The target is a glyoxalase-like domain-containing protein from Streptomyces.

Target sequence: MSATSPAAPAPAAVQPVIVTPDLDRLQAFYSGLVGAEEFTRVPEEGPAFFVGLRIGGSELGIVVDQNLKCSPG

Starting minibinder: SAHWRPLMSSEVPRRFARILFELERLLNSPASPETRRRILAEAIRFRDELERAVAELRAAGRAPSTARGLAFMASILAANIERVLRSQ

The predicted pose of the binder on its target:
């Protein structure tokens, strides 16, 4: 589990965003671990590429990026 | 309705992730004034595109979860742009 740590905690004035190749897995992780609740997804129908999760009074963004290796040079 | 349609493409999450990554790098390392200006301009443009799409969806009464998500993405960009601007 340690190799897939979420982004480091940010100061209170910053909204964390996690970039992941697997949205469903990471969302399930936060939902199971700390009871994170989805308050939005984009698009709202079909496969989502972004999800907003609420944890208490804080918000976390998760965005899908499956093509990190495609950048040339 | 024209402004939100391109934002449903698979290129949007890559653009979002790339811009956030580059903004974070500006906070951690110095960059040339030209690189800093280019990254900020790209981030500001994307934020404005997202906000415009939100306004269109809300005016049309359409896709409230999508509009909420795009607004959240825009707010994330805004916060990170502000962090970079204050870091000078």
């Amino acid at each position: 589990m340690s190799a897939t740590s979420p982004a480091a905690p940010a100061p209170a004035a910053v909204q964390p965003v996690i970039v992941t190749p697997d949205l469903d897995r990471l969302q399930a992780f936060y939902s199971g671990l700390v009871g994170a609740e989805e308050f939005t997804r984009v698009p709202e129908e079909g496969p989502a590429f972004f999800v907003g999760l609420r944890i208490g009074g804080s918000e976390l963004g998760i965005v899908v990026d499956q093509n990190l290796k495609c950048s040339p040079g | 309705s024209a402004h939100w349609r391109p934002l449903m493409s698979s290129e949007v999450p890559r653009r979002f992730a790339r811009i956030l990554f580059e903004l974070e790098r500006l906070l951690n390392s110095p960059a040339s004034p030209e690189t800093r200006r280019r990254i900020l301009a790209e981030a500001i443009r994307f934020r404005d595109e997202l906000e415009r799409a939100v306004a269109e969806l809300r005016a049309a009464g359409r896709a409230p979860s999508t509009a909420r998500g795009l607004a959240f993405m825009a707010s994330i960009l805004a916060a990170n742009i502000e962090r970079v601007l204050r870091s000078q």

The site spans target strands carrying V17, F39, T40, F49, F50 and E59, and loops carrying Q15, E44, D65 and N67. All structures and outcomes here are computed predictions, not assay results. Each mutant is compared with the parent, the best design so far. Residues are the binder's unless marked as the target's.

## Mutant 1

Problem: What does M73I+S75N do in helix 4?

Solution: It is predicted to be very harmful. M73 lies against target F49 and F50, whereas I73 reaches only F50. N75 loses serine's faint contact with target Q15. Methionine's longer, flexible chain may suit the aromatic pair better. The parent stays.

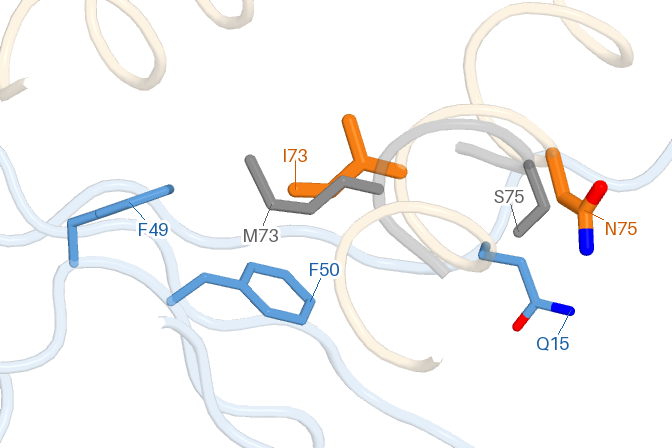
M73I+S75N near target Q15, F49 and F50, with old side chains gray, new ones orange and target residues blue. In every panel, a dashed line is a polar contact in that particular model; the text counts only contacts that most of the models share.

## Mutant 2

Problem: How does R14Q+L20D fare in helix 2?

Solution: The modelled interface deteriorates. R14 rests on target N67 and L20 on target V17, but their replacements only graze these residues. Charged aspartate is probably a poor partner for valine. Neither swap is kept.

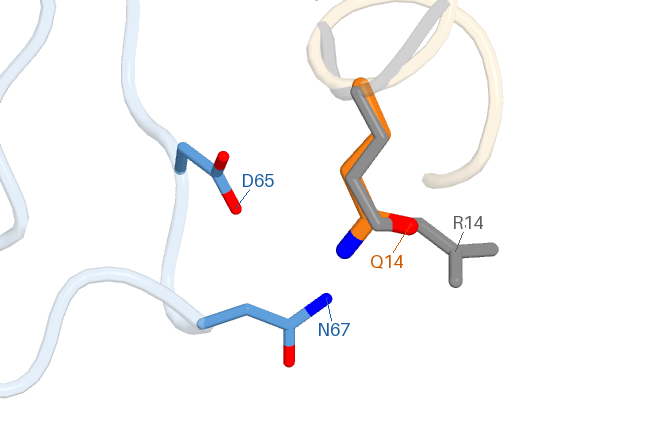
R14Q near target D65 and N67.

## Mutant 3

Problem: What follows from V12L+F72I, in helices 2 and 4?

Solution: The pair is predicted to be harmful and is dropped. L12 still meets target F49. F72 spreads across target Q15, F39, F50, G52, E59 and L60, while I72 retains only F39 and F50, suggesting that this surface needs a broad ring.

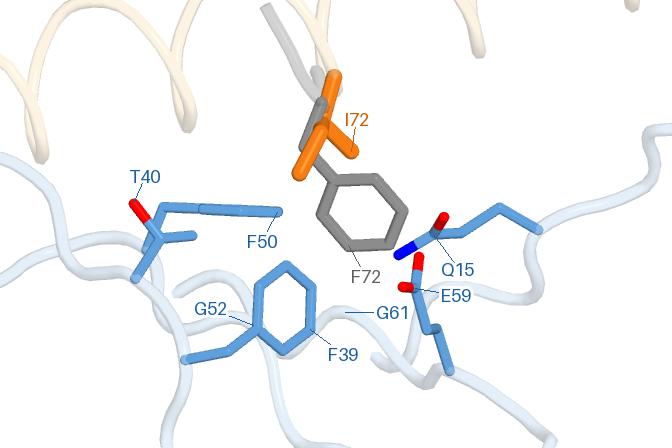
F72I with target Q15, F39, F50, G52 and E59.

## Mutant 4

Problem: How does the parent respond to R14Y+I76L?

Solution: The modelled interface deteriorates sharply, so the parent stays. R14 contacts target N67, and I76, in helix 4, contacts target V17. The mutant cannot be placed reliably, leaving no new contacts to explain the result.

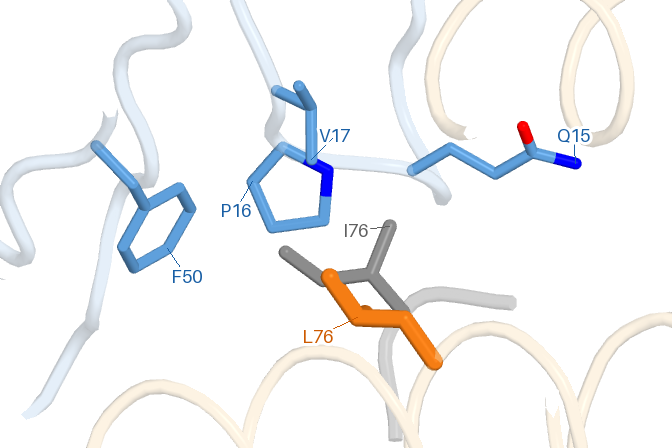
I76L near target Q15, P16, V17 and F50.

## Mutant 5

Problem: What is the effect of G69Q+R83A in helix 4?

Solution: It is predicted to be very harmful and is discarded. In the parent, G69's backbone hydrogen-bonds to target T40, and R83 touches target V14. No trustworthy binding arrangement emerges, perhaps because glutamine crowds that close backbone approach.

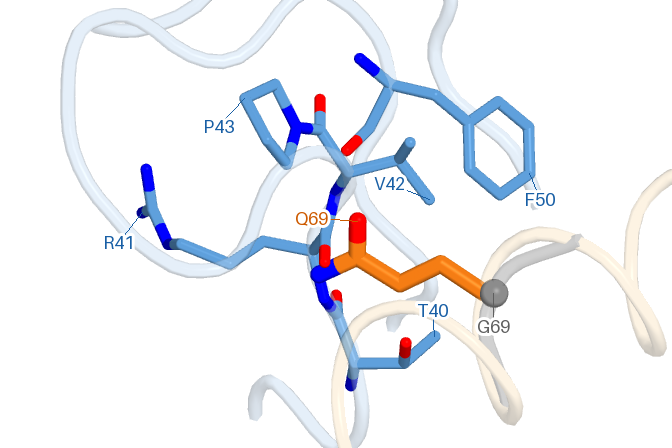
G69Q laid onto the parent's pose, near target T40, V42 and F50.

## Mutant 6

Problem: What happens with F16Y+G69A?

Solution: The modelled interface deteriorates greatly, with no dependable placement, and the parent stays. F16, in helix 2, normally contacts target F50 and V63, a nonpolar setting that may disfavor a hydroxyl. Alternatively, even a methyl at 69 may obstruct the approach to target T40.

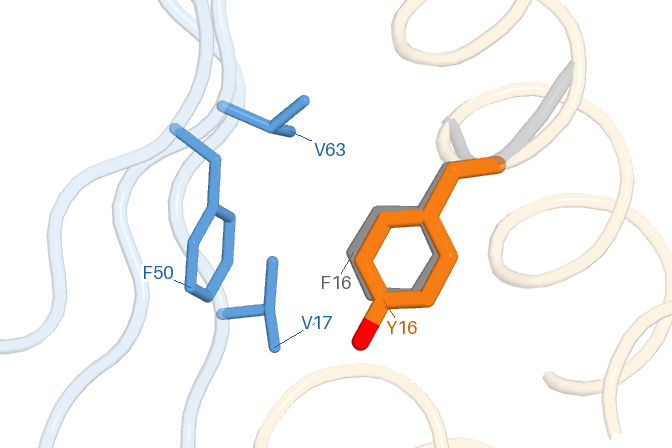
F16Y laid onto the parent's pose, near target V17, F50 and V63.

## Mutant 7

Problem: Where does F72A+M73R lead?

Solution: It is predicted to be very harmful and is set aside. The binder sits differently, and neither new residue holds a lasting target contact. Removing a ring and adding a charge probably spoils the hydrophobic patch facing target F39, F49 and F50.

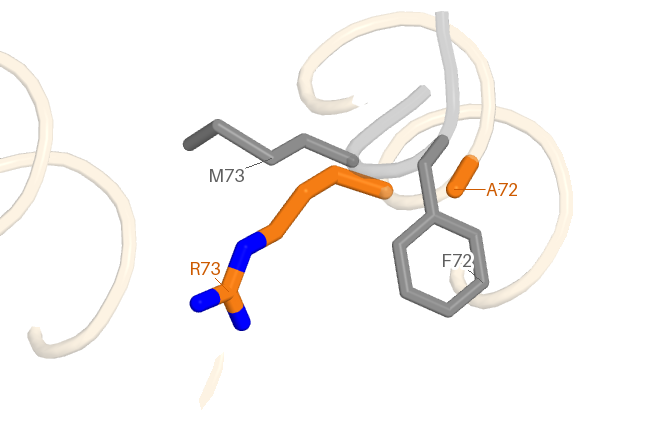
F72A+M73R with the old binder laid onto the new pose, where no target residue is close enough to draw.

## Mutant 8

Problem: How does S65N+F72Y compare in helix 4?

Solution: The modelled interface deteriorates. Y72 gains a hydrogen bond to target E59 but loses target G52 and L60. N65 keeps serine's backbone bond to target E44 but loses those to target T40 and R41. The gain apparently cannot offset the losses, and the parent stays.

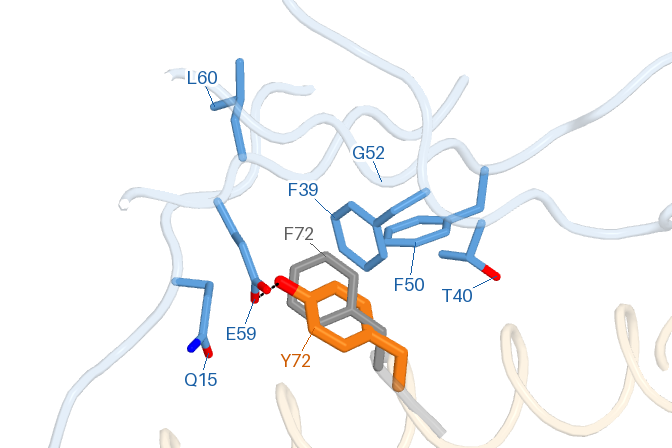
F72Y with target F39, F50, G52, E59 and L60.

## Mutant 9

Problem: What does R14Q+I76M bring?

Solution: It is predicted to be very harmful and is dropped. Q14 only brushes the target loop around N67, where arginine rested. M76 keeps isoleucine's contact with target V17 and adds target Q15. These modest changes do not explain so large a decline.

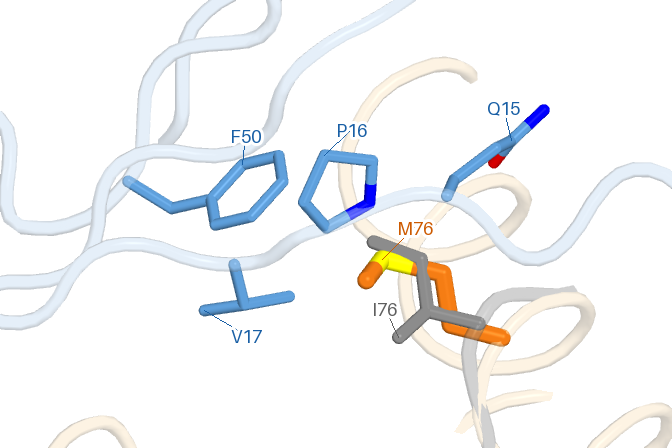
I76M near target Q15, V17 and F50.

## Mutant 10

Problem: What comes of L27V+A79G, in helices 2 and 4?

Solution: The pair is predicted to be helpful and becomes the parent. Neither leucine nor valine at 27 steadily touches the target. G79 gives up alanine's slight contact with target Q15, and R83 leaves target V14. The contacts do not explain the gain, though smaller side chains might let the helices settle differently.

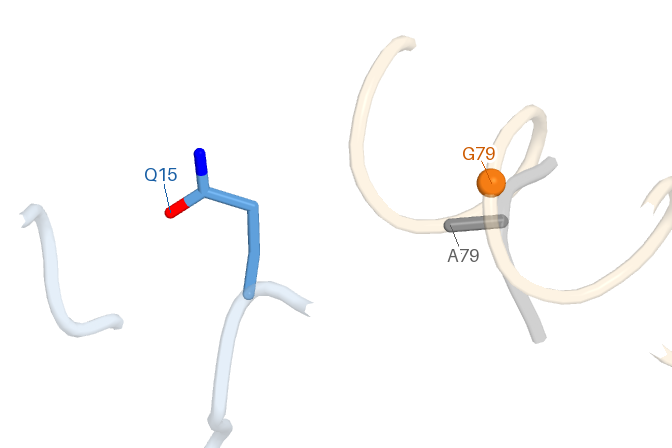
A79G near target Q15.

## Mutant 11

Problem: How does P64N+S65N fare in helix 4?

Solution: The modelled interface deteriorates severely. Position 64 barely reaches target E44 either way. N65 bonds to target T40 and R41, but both it and T66 lose their backbone bonds to target E44. Losing proline's rigidity may unsettle this stretch. The parent stays.

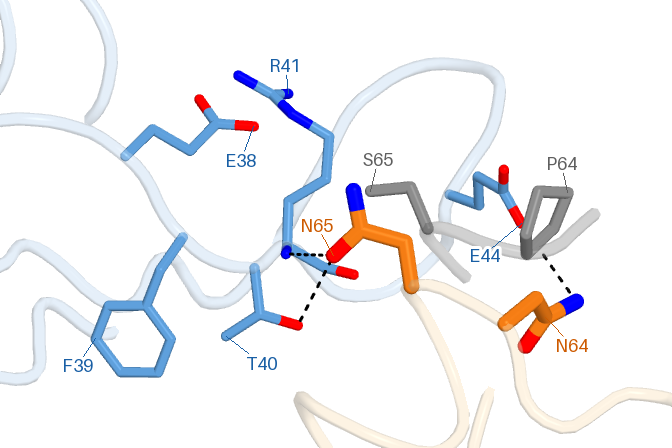
P64N+S65N near target T40, R41 and E44.

## Mutant 12

Problem: What is the result of P13G+F72W?

Solution: The modelled interface improves, and both swaps carry forward. In helix 2, G13 only skims target F49, which proline rested on. W72 keeps target F39, F50, E59 and L60, trades target Q15 and G52 for V17 and G61, and hydrogen-bonds to E59. Its larger ring and NH donor plausibly suit this mixed surface, though G13 may also contribute.

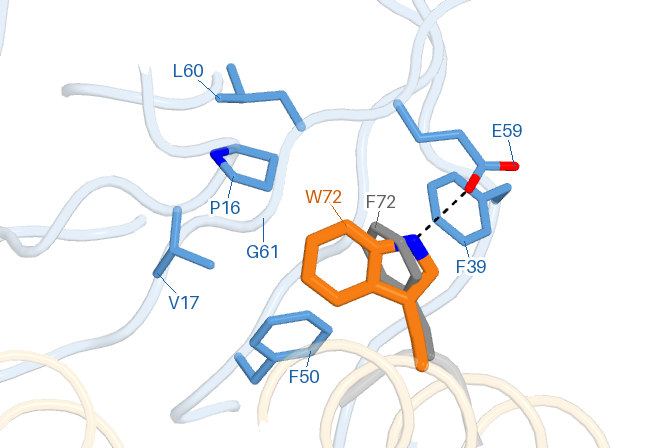
F72W with target V17, F39, F50, E59, L60 and G61.

## Mutant 13

Problem: What does M8L+L20F do in helices 1 and 2?

Solution: It is predicted to be harmful, so neither swap stays. L8 still meets target P43, and F20 still meets target V17. The unchanged partners offer no explanation, although phenylalanine may be too bulky here.

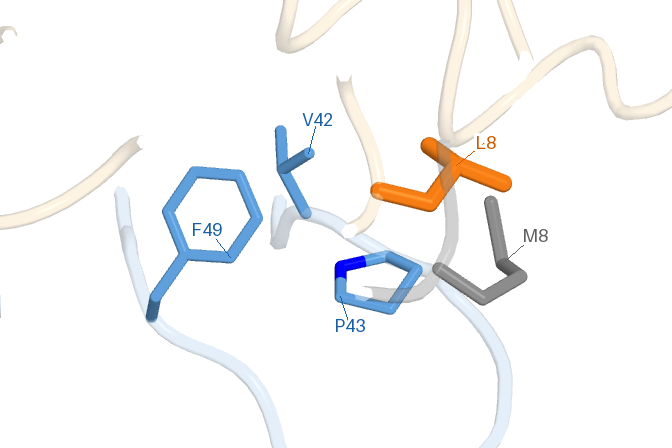
M8L near target V42, P43 and F49.

## Mutant 14

Problem: How does the parent respond to S65N+T66S?

Solution: The pair is predicted to be harmless, with no gain, and the parent stays. N65 preserves the bonds to target T40, R41 and E44 and adds a side-chain bond to T40. S66 bonds to target E44 as threonine does. This tolerance points toward P64N in mutant 11, although the parents differ.

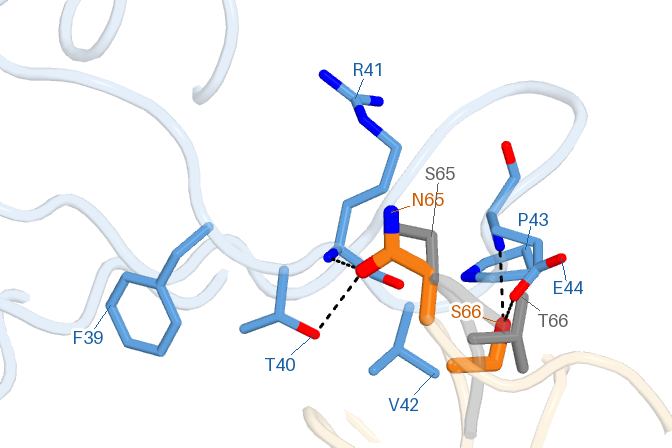
S65N+T66S near target T40, R41 and E44.

## Mutant 15

Problem: What follows from T66S+N80K in helix 4?

Solution: The modelled interface holds about level, and the parent is retained. S66 keeps the bonds involving backbone at target E44 but loses the one between side chains. K80 loses asparagine's marginal contact with target Q15. Both lost contacts appear dispensable.

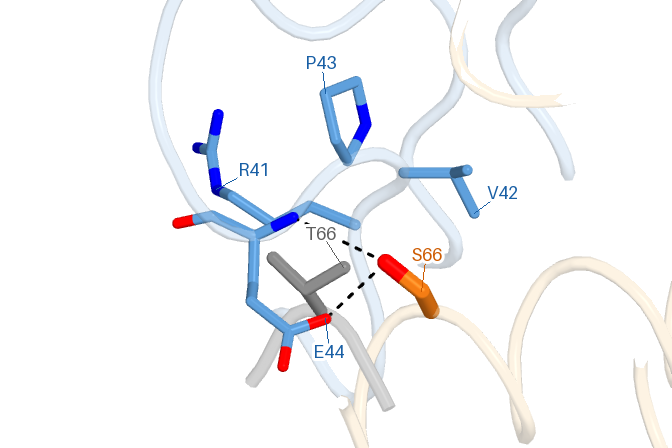
T66S near target R41, V42, P43 and E44.

## Mutant 16

Problem: What happens with R14Y+M73F?

Solution: It is predicted to be very harmful and is discarded. Y14 touches target D65 as arginine now does, but without the complementary charge. F73 still meets target F49 and F50, yet A17, L70 and I76 lose target V19, V42 and V17, respectively. A rigid ring at 73 may prop the surfaces apart.

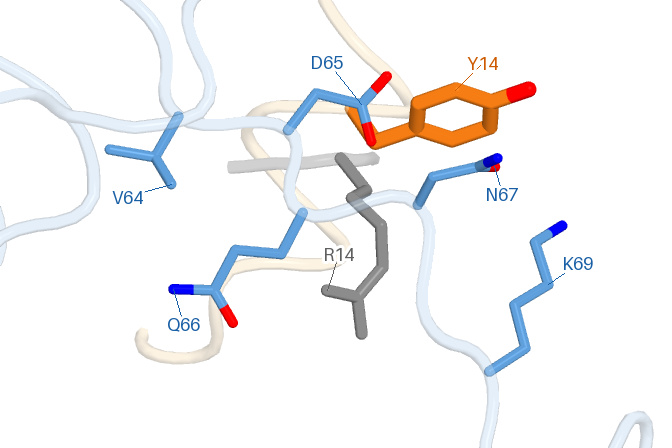
R14Y near target V64, D65 and N67.

## What the target wants

The best design is mutant 12, which carries P13G+L27V+A79G+F72W and is predicted to be far better than the start.

Final sequence: SAHWRPLMSSEVGRRFARILFELERLVNSPASPETRRRILAEAIRFRDELERAVAELRAAGRAPSTARGLAWMASILAGNIERVLRSQ

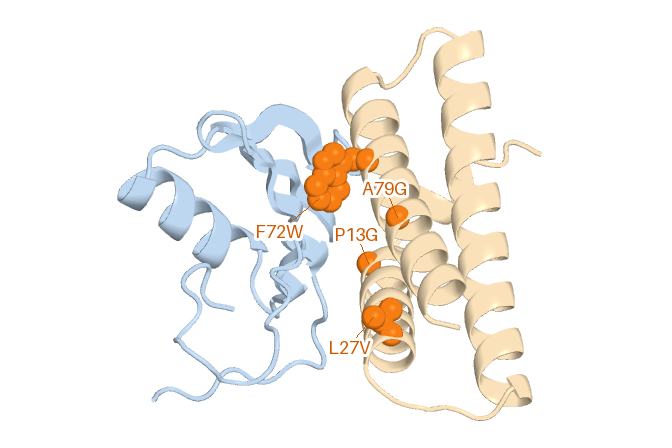
The final complex, with the target pale blue, the binder pale orange and side chains that differ from the start as orange spheres.

The predictions favor an interface centered on helix 4: a broad aromatic at 72, with tryptophan spanning target V17, F39 and F50 and bonding to E59, flanked by flexible M73 and branched I76. They favor glycine at 69 beside target T40, proline at 64, and small polar residues bonding along target T40 to E44, with serine or asparagine at 65 and threonine or serine at 66. In helix 2, they favor hydrophobic V12, F16, A17 and L20 against target F49, V63, V19 and V17, and R14 near target D65.

The models argue against shrinking 72, adding a side chain at 69, placing charge at 20 or 73, and replacing R14, M73 or I76. Because every mutant pairs two swaps, these preferences for individual positions remain inferences.